# Fitting a nanobody to an SsgA family protein

How can one binder satisfy a surface that mixes greasy side chains with charges of both signs? Covering hydrophobic groups usually pays, while burying an unpartnered charge is costly. That was the problem posed by this site on a sporulation and cell division SsgA family protein from Pseudonocardiaceae. Every structure and binding effect here was computed, not measured.

The target: MAANTVRQERFIDLLSERAPVLSRWSYSPDEPYSITVEFQTSPDDWITWVFARDLLLAGLQAPAGVGDVRFVPFEDEGDRLLLFQVESDQGRASWFLNRDDAEEFATMTLDAVPVGAESEHFDMDALIAGLTDV

The starting nanobody: DVQLVESGGGLVQAGGSLGLSCAASGTTLIPYLMGWYRQAPGKQREMVATSIDEREIIYADSAKGRFTISRDNAKNTVYLQMNSLKPEDTAVYYCNYLIQVNPSTARMYWGQGTQVTVSS

The predicted pose of the binder on its target:
């Protein structure tokens, strides 16, 4: 079970309407329904977003959004891209990312915990933390 | 086919104002975003203003306080009002639209550009 409990991480460039931002995408089999994305807005400030893995999986196939998080797959002059959008009280932020990079991360999470096997891996404490938030 | 046509470019003196518009033809779909980019000679294309989902607007730092983006979804048209223009605003201005073209795919469309020249 060591491989199935190990946190999976991948760094993905978030291309913005402003400047690129490096993000850390992570998935833990102990929290099998959720994905965490972290990125810096300054040397000392990190922003963290947590959303359903199913949202990313759906968003790689077609526009999808739940709560404050939305994904839109698109093409720009042949480049395969993904719009990643979040909303908070302070406003909305949007980034583009390479869709292949997001697909590779999604595949890594599915290799760790296939769709339909999530309940075999989840931690009761993580369930208490509210897995319905996106 | 979707085509974007910019208009309103021209020559203006520093401190002046200019309004750009961009109309889409070949579609009635409401876009995910509409935006304005510009490219000066020898420079990379850069974002000026983007209207996302009509409720969220992003301005480049160079545009804040001087430029205003607006949209008219009924006319499938995006506008850029440019005030207090400076010589460094001289560029070709392009609009872009991100539009869903089928249930699983969206596409970014770009206009051909309109020249804005700001003289001192």
């Amino acid at each position: 079970m060591a491989a199935n409990t190990v946190r999976q991480e991948r760094f993905i460039d978030l291309l913005s309407e402003r400047a690129p931002v490096l993000s850390r995408w992570s998935y833990s089999p102990d929290e099998p329904y959720s994905i965490t994305v972290e990125f810096q807005t300054s040397p000392d400030d990190w922003i963290t977003w947590v959303f359903a893995r199913d949202l990313l999986l759906a968003g790689l196939q077609a526009p999808a959004g739940v709560g404050d998080v939305r994904f839109v797959p698109f093409e720009d002059e042949g480049d395969r891209l993904l719009l990643f959008q979040v909303e908070s009280d302070q406003g909305r932020a949007s980034w583009f990312l390479n869709r292949d990079d997001a697909e590779e991360f999604a595949t890594m999470t599915l290799d760790a915990v296939p769709v339909g096997a999530e309940s075999e891996h989840f931690d009761m404490d993580a369930l208490i933390a509210g897995l319905t938030d996106v | 086919d979707v085509q974007l046509v910019e208009s309103g470019g021209g020559l203006v003196q520093a401190g002046g104002s200019l309004g750009l518009s961009c109309a889409a033809s070949g579609t009635t779909l409401i876009p995910y975003l509409m935006g304005w980019y510009r490219q000066a000679p020898g420079k990379q294309r850069e974002m000026v203003a983007t209207s996302i989902d009509e409720r969220e607007i992003i301005y480049a730092d160079s545009a804040k306080g001087r430029f205003t983006i607006s949209r008219d979804n009924a006319k499938n048209t995006v506008y850029l009002q440019m005030n207090s223009l400076k010589p460094e605003d001289t560029a070709v201005y392009y609009c872009n639209y991100l539009i869903q073209v089928n249930p699983s795919t969206a596409r970014m469309y770009w206009g051909q550009g309109t020249q804005v020249t700001v003289s001192s």

Numbering runs sequentially along each chain, without an antibody scheme. Initially, the binder's CDR1 met a hydrophobic patch, CDR2 faced target Arg70 and Arg92, and CDR3 ran alongside target Pro73 to Asp76. Each design changed binder residues in the parent, meaning the best design so far, and was compared with it.

## S104E/R107K

S104E/R107K, both in CDR3, was predicted to stabilize the complex and became the parent. Like their predecessors, Glu104 only grazed target Gln61, Ala62, Pro63 and Pro73, and Lys107 only brushed target Phe74 and Glu75. These contacts left the gain unexplained.

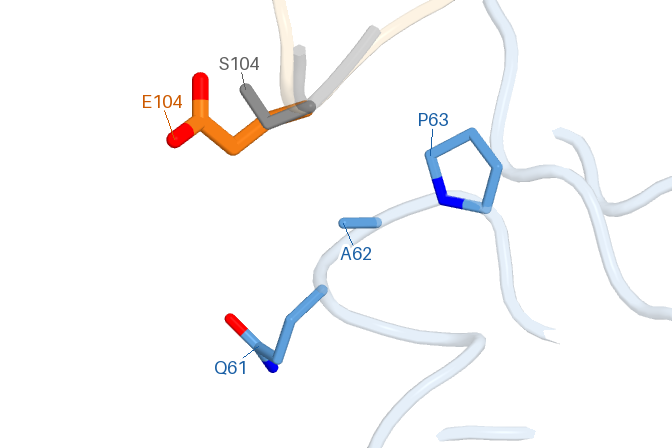
S104E near target Gln61, Ala62 and Pro63, with the old side chain gray, the new one orange and target residues blue. In every panel, a dashed line is a polar contact in that particular model; a bond that most other predictions lack is treated as absent in the text.

## R55S/I58R

With R55S/I58R in CDR2, the prediction was a less stable complex. Ser55 lost arginine's salt bridge to target Glu87, while Arg58 hydrogen-bonded to target Ser16 but abandoned Leu15. Those losses apparently outweighed both the new bond and any relief from repulsion between binder Arg55 and target Arg92.

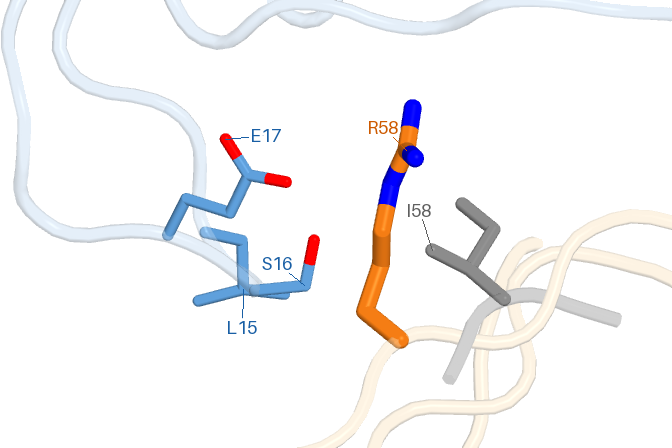
I58R beside target Leu15, Ser16 and Glu17.

## Y32H/L98Y

Y32H/L98Y was predicted to destabilize the complex severely, leaving no reliable pose. In the parent, CDR1's Tyr32 rested against target Val72, and CDR3's Leu98 against target Phe74. Adding polarity at either hydrophobic contact could have been responsible.

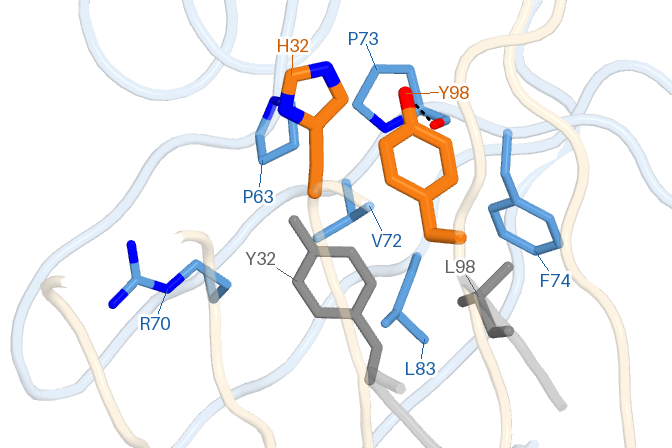
Y32H/L98Y near target Val72, Pro73 and Phe74.

## L33W/E56Y

For L33W/E56Y, a large destabilization was predicted, and the binder could not be placed with confidence. CDR1's Leu33 had touched target Phe96, while CDR2's Glu56 lay against target Arg92 and hydrogen-bonded to Ser94. The rings may have been too bulky, and tyrosine also removed a charge suited to that arginine.

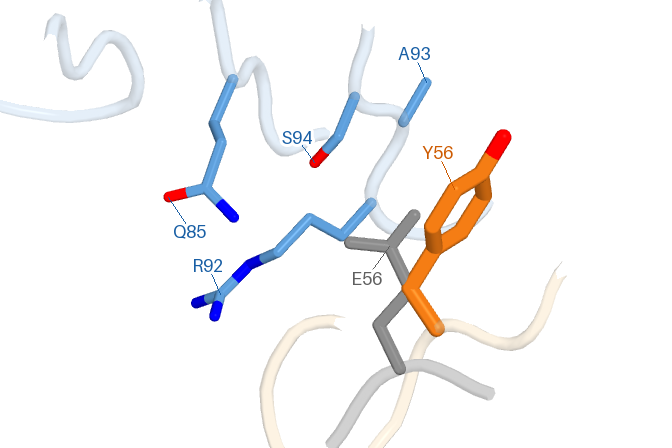
E56Y beside target Gln85, Arg92, Ala93 and Ser94.

## L33M/A106Q

L33M/A106Q gave a far less stable predicted complex with an uncertain pose. CDR3's Ala106 had formed backbone hydrogen bonds with target Pro73 and Glu75. Such pairing holds chains close, so glutamine may have lacked room, although methionine could also have fitted target Phe96 poorly.

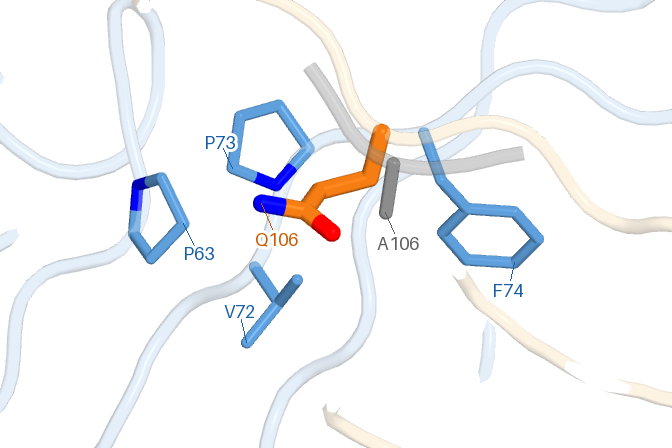
A106Q near target Pro63, Val72, Pro73 and Phe74.

## I52H/D53L

The CDR2 pair I52H/D53L was predicted to destabilize the complex greatly. His52 gained a hydrogen bond to target Ser94, improving on isoleucine's glancing contact. But Leu53 could not keep aspartate's salt bridge to target Arg92, and binder Arg55 lost its bridge to target Glu87. Disrupting this charge network probably dominated.

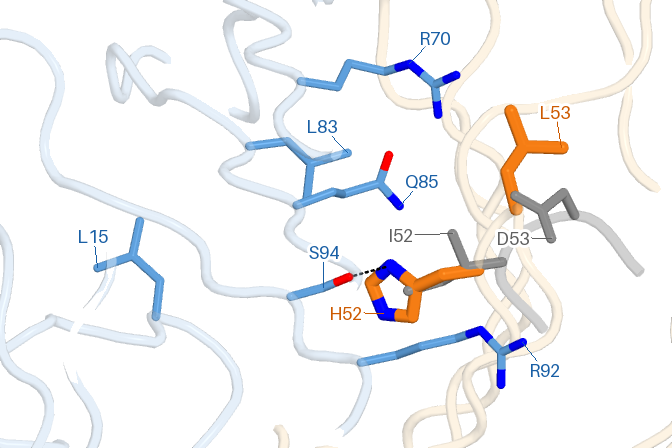
I52H/D53L near target Arg70, Gln85, Arg92 and Ser94.

## A106V/M108K

A106V/M108K in CDR3 brought a steep fall in predicted stability. Val106 touched target Pro63, Val72 and Phe74, and Lys108 formed a salt bridge with target Asp76. However, both positions lost their backbone hydrogen bonds, methionine's contact with target Phe96 disappeared, and binder Gln100 left target Pro63. New side-chain contacts seemed a poor exchange for backbone pairing.

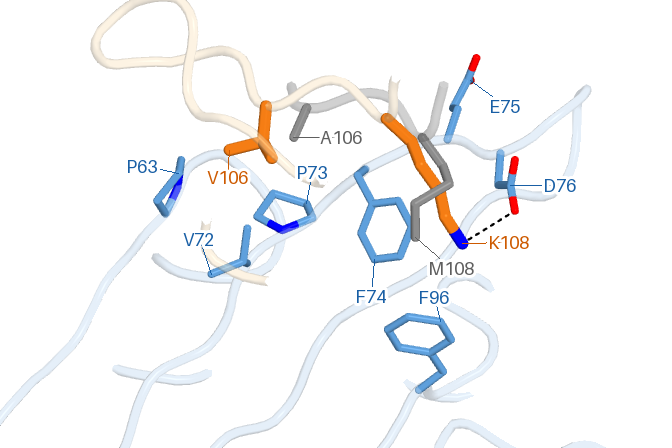
A106V/M108K along target Val72 to Asp76, with Pro63 and Phe96.

## Y32D/M108Y

Y32D/M108Y was expected to destabilize the complex sharply, and no dependable arrangement emerged. Aspartate would put a charge beside hydrophobic target Val72. Tyrosine might not settle between target Asp76 and Phe96 as flexible Met108 had.

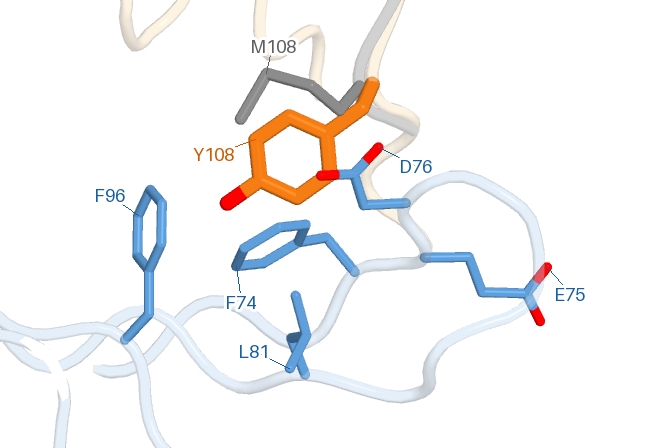
M108Y overlaid on the parent's pose, near target Phe74, Asp76 and Phe96.

## Y32M/A106K

Under Y32M/A106K, computed stability dropped heavily and the pose was unresolved. Methionine kept position 32 hydrophobic but lacked the flat ring that had met target Val72. Lysine brought length and charge to the backbone pairing at 106, so either change was suspect.

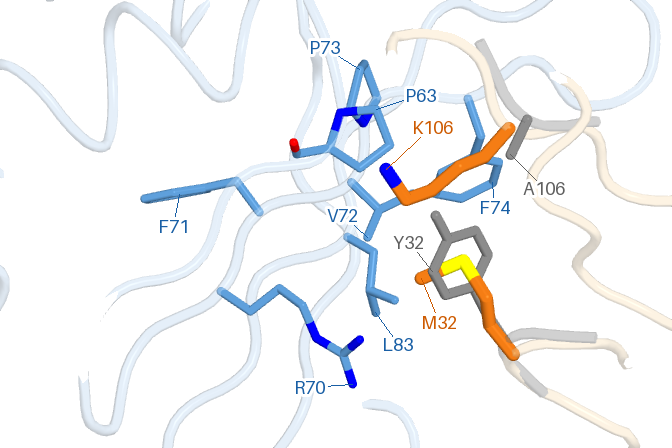
Y32M/A106K overlaid on the parent's pose, near target Pro63, Val72 and Pro73.

## E104M/A106R

E104M/A106R was predicted to leave the complex much less stable, without a trustworthy pose. Because Glu104 had only skimmed the target, suspicion fell mainly on arginine disturbing the pairing with target Pro73 and Glu75.

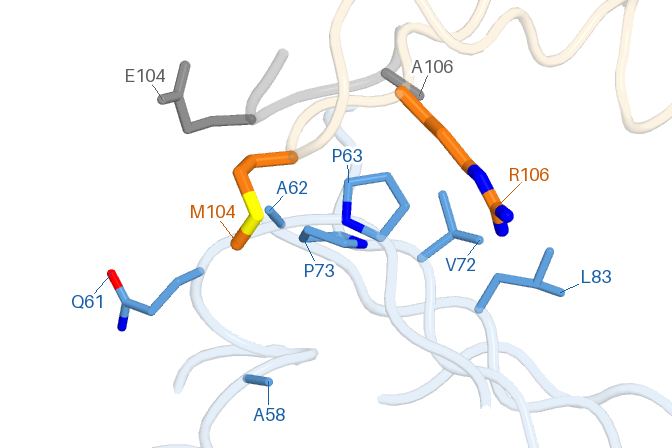
E104M/A106R overlaid on the parent's pose, near target Gln61, Pro63 and Pro73.

## L33W/M108K

Combining L33W/M108K strongly destabilized the modelled complex. Trp33 kept target Phe96 and reached Glu17 and Leu83, so it could be accommodated. Lys108 again bridged to target Asp76 while losing Phe96 and the backbone bond to Glu75. Even the unchanged binder Ala106 lost its backbone bonds. Both designs containing Lys108 thus came unpaired, suggesting that it pulled CDR3 out of position.

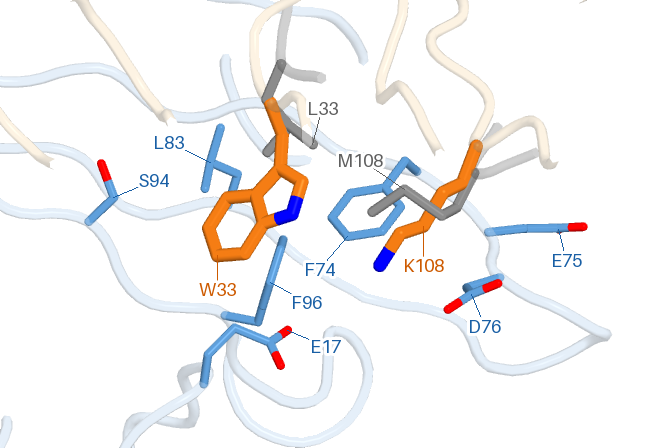
L33W/M108K near target Glu17, Asp76, Leu83 and Phe96.

## D53V/E56Q

D53V/E56Q was predicted to destabilize the complex. Gln56 retained the hydrogen bond to target Ser94, added one to Arg92's backbone and touched Ala93, but Val53 lost the salt bridge to target Arg92. Neutral hydrogen bonding apparently could not replace negative charge beside this arginine.

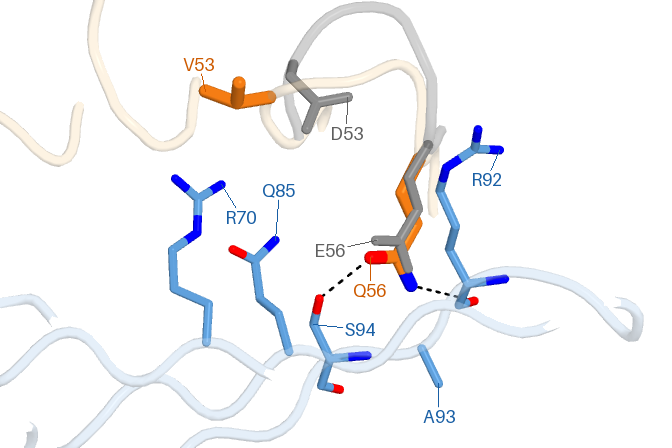
D53V/E56Q near target Arg70, Arg92 and Ser94.

## L98V/A106G

From L98V/A106G came a major predicted destabilization and no credible placement. Valine may have been too short to reach target Phe74, while glycine may have loosened the backbone that paired with target Pro73 and Glu75.

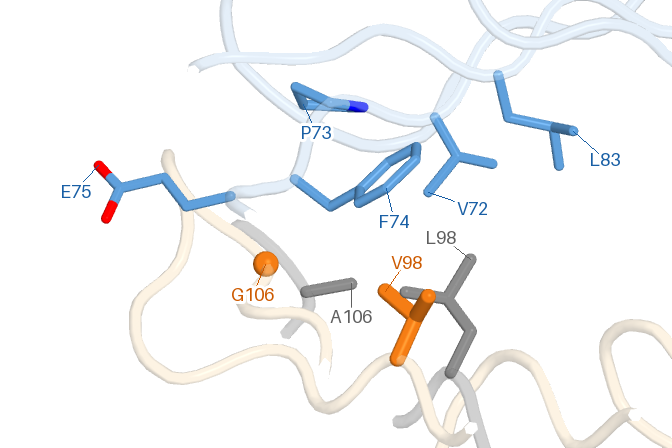
L98V/A106G beside target Pro73, Phe74 and Glu75.

## Q100E/T105I

Q100E/T105I in CDR3 was predicted to stabilize the complex and was carried forward. Glu100 lost glutamine's contact with target Pro63, but Ile105 settled against target Phe74 and Glu75, which threonine had merely skirted. Binder Thr50 and Ile58 also gained contacts with target Glu17 and Arg18, respectively. Better hydrophobic cover of Phe74 was a plausible cause, though neither change was tested alone.

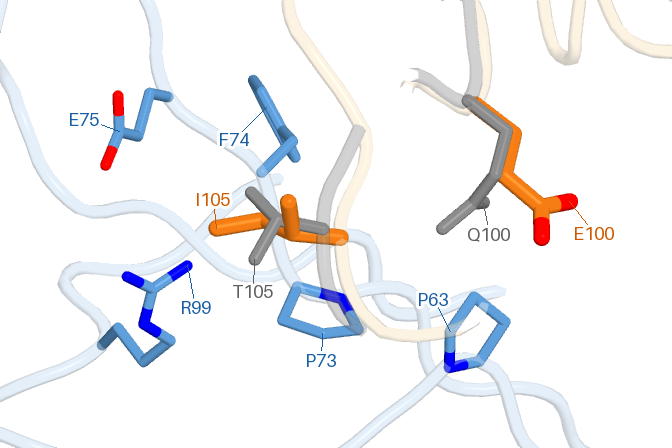
Q100E/T105I near target Pro63, Phe74, Glu75 and Arg99.

## T50Y/D53Q

T50Y/D53Q in CDR2 made the computed complex far less stable, with no well-defined pose. Glutamine lacked the charge for Asp53's salt bridges to target Arg70 and Arg92, and tyrosine may have crowded target Glu17, which Thr50 had touched.

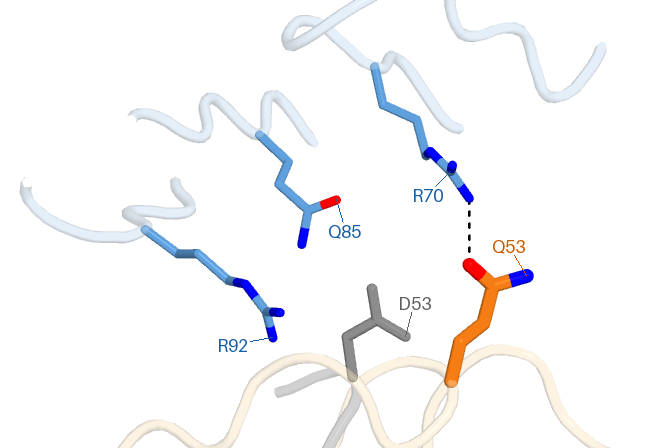
D53Q beside target Arg70, Gln85 and Arg92.

## V101P/E104G

With V101P/E104G in CDR3, the complex was predicted to be more stable, and this design became the parent. Pro101, like valine, made no lasting target contact, and Gly104 gave up glutamate's contact with target Ala62. Elsewhere, contacts shifted toward target Leu15, Ser16 and Ser94, and away from Glu17 and Arg70. Proline restricts a backbone and glycine permits unusual turns, so loop shape may have mattered, but the contacts offered no clear explanation.

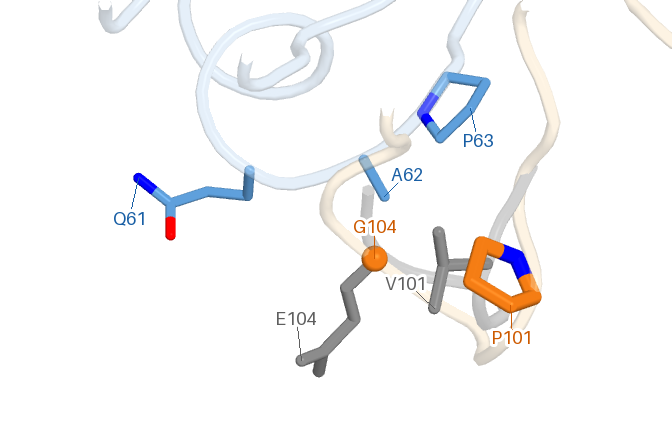
V101P/E104G near target Gln61, Ala62 and Pro63.

## G104A/K107R

G104A/K107R was predicted to destabilize the complex drastically, leaving the pose in doubt. Both old residues had only brushed the target, and earlier parents had tolerated Arg107 and larger residues at 104. The loop may have come to need glycine once Pro101 was present, but the contacts could not show this.

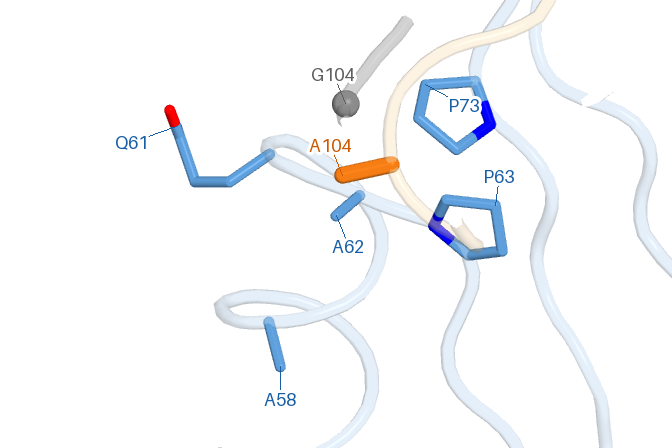
G104A overlaid on the parent's pose, near target Gln61, Ala62 and Pro63.

## The resulting nanobody

The best design came from the V101P/E104G step: DVQLVESGGGLVQAGGSLGLSCAASGTTLIPYLMGWYRQAPGKQREMVATSIDEREIIYADSAKGRFTISRDNAKNTVYLQMNSLKPEDTAVYYCNYLIEPNPGIAKMYWGQGTQVTVSS

Relative to the start, it carried Q100E/V101P/S104G/T105I/R107K, all in CDR3, and was predicted to form a far more stable complex with a confidently modelled interface. Ile105 now lay against target Pro73, Phe74 and Arg99, and Glu100 touched target Pro63.

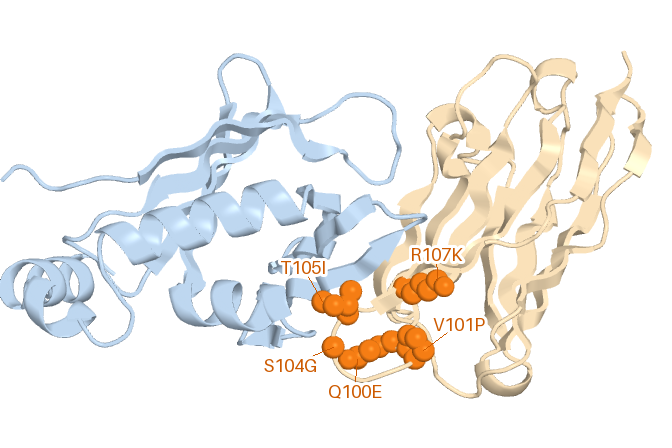
The final complex, with the target pale blue, the binder pale orange and side chains differing from the start as orange spheres.

## What this target wants

The predictions favored backbone pairing with target Pro73 and Glu75, supported by small Ala106 and flexible, hydrophobic Met108 in the binder. Around it they favored nonpolar cover: binder Leu98 and Ile105 on target Phe74, Leu33 on target Phe96, and aromatic Tyr32 on target Pro63 and Val72. The favored loop also held Pro101, Gly104 and Lys107.

In CDR2 they favored matched charges, with acidic Asp53 facing target Arg70 and Arg92, Glu56 near target Arg92 and Ser94, and basic Arg55 facing target Glu87. Binder Ile52 and Ile58 covered target Leu15. From the framework, Asp61 paired with target Arg18, and Trp110 hydrogen-bonded to target Asp76.

The predictions argued against neutralizing binder Asp53, enlarging or shrinking Ala106, replacing Tyr32, Leu33 or Leu98, and trading backbone pairing for a salt bridge at 108. Since changes always came in pairs, these preferences remain inferences, firmest where several designs agreed.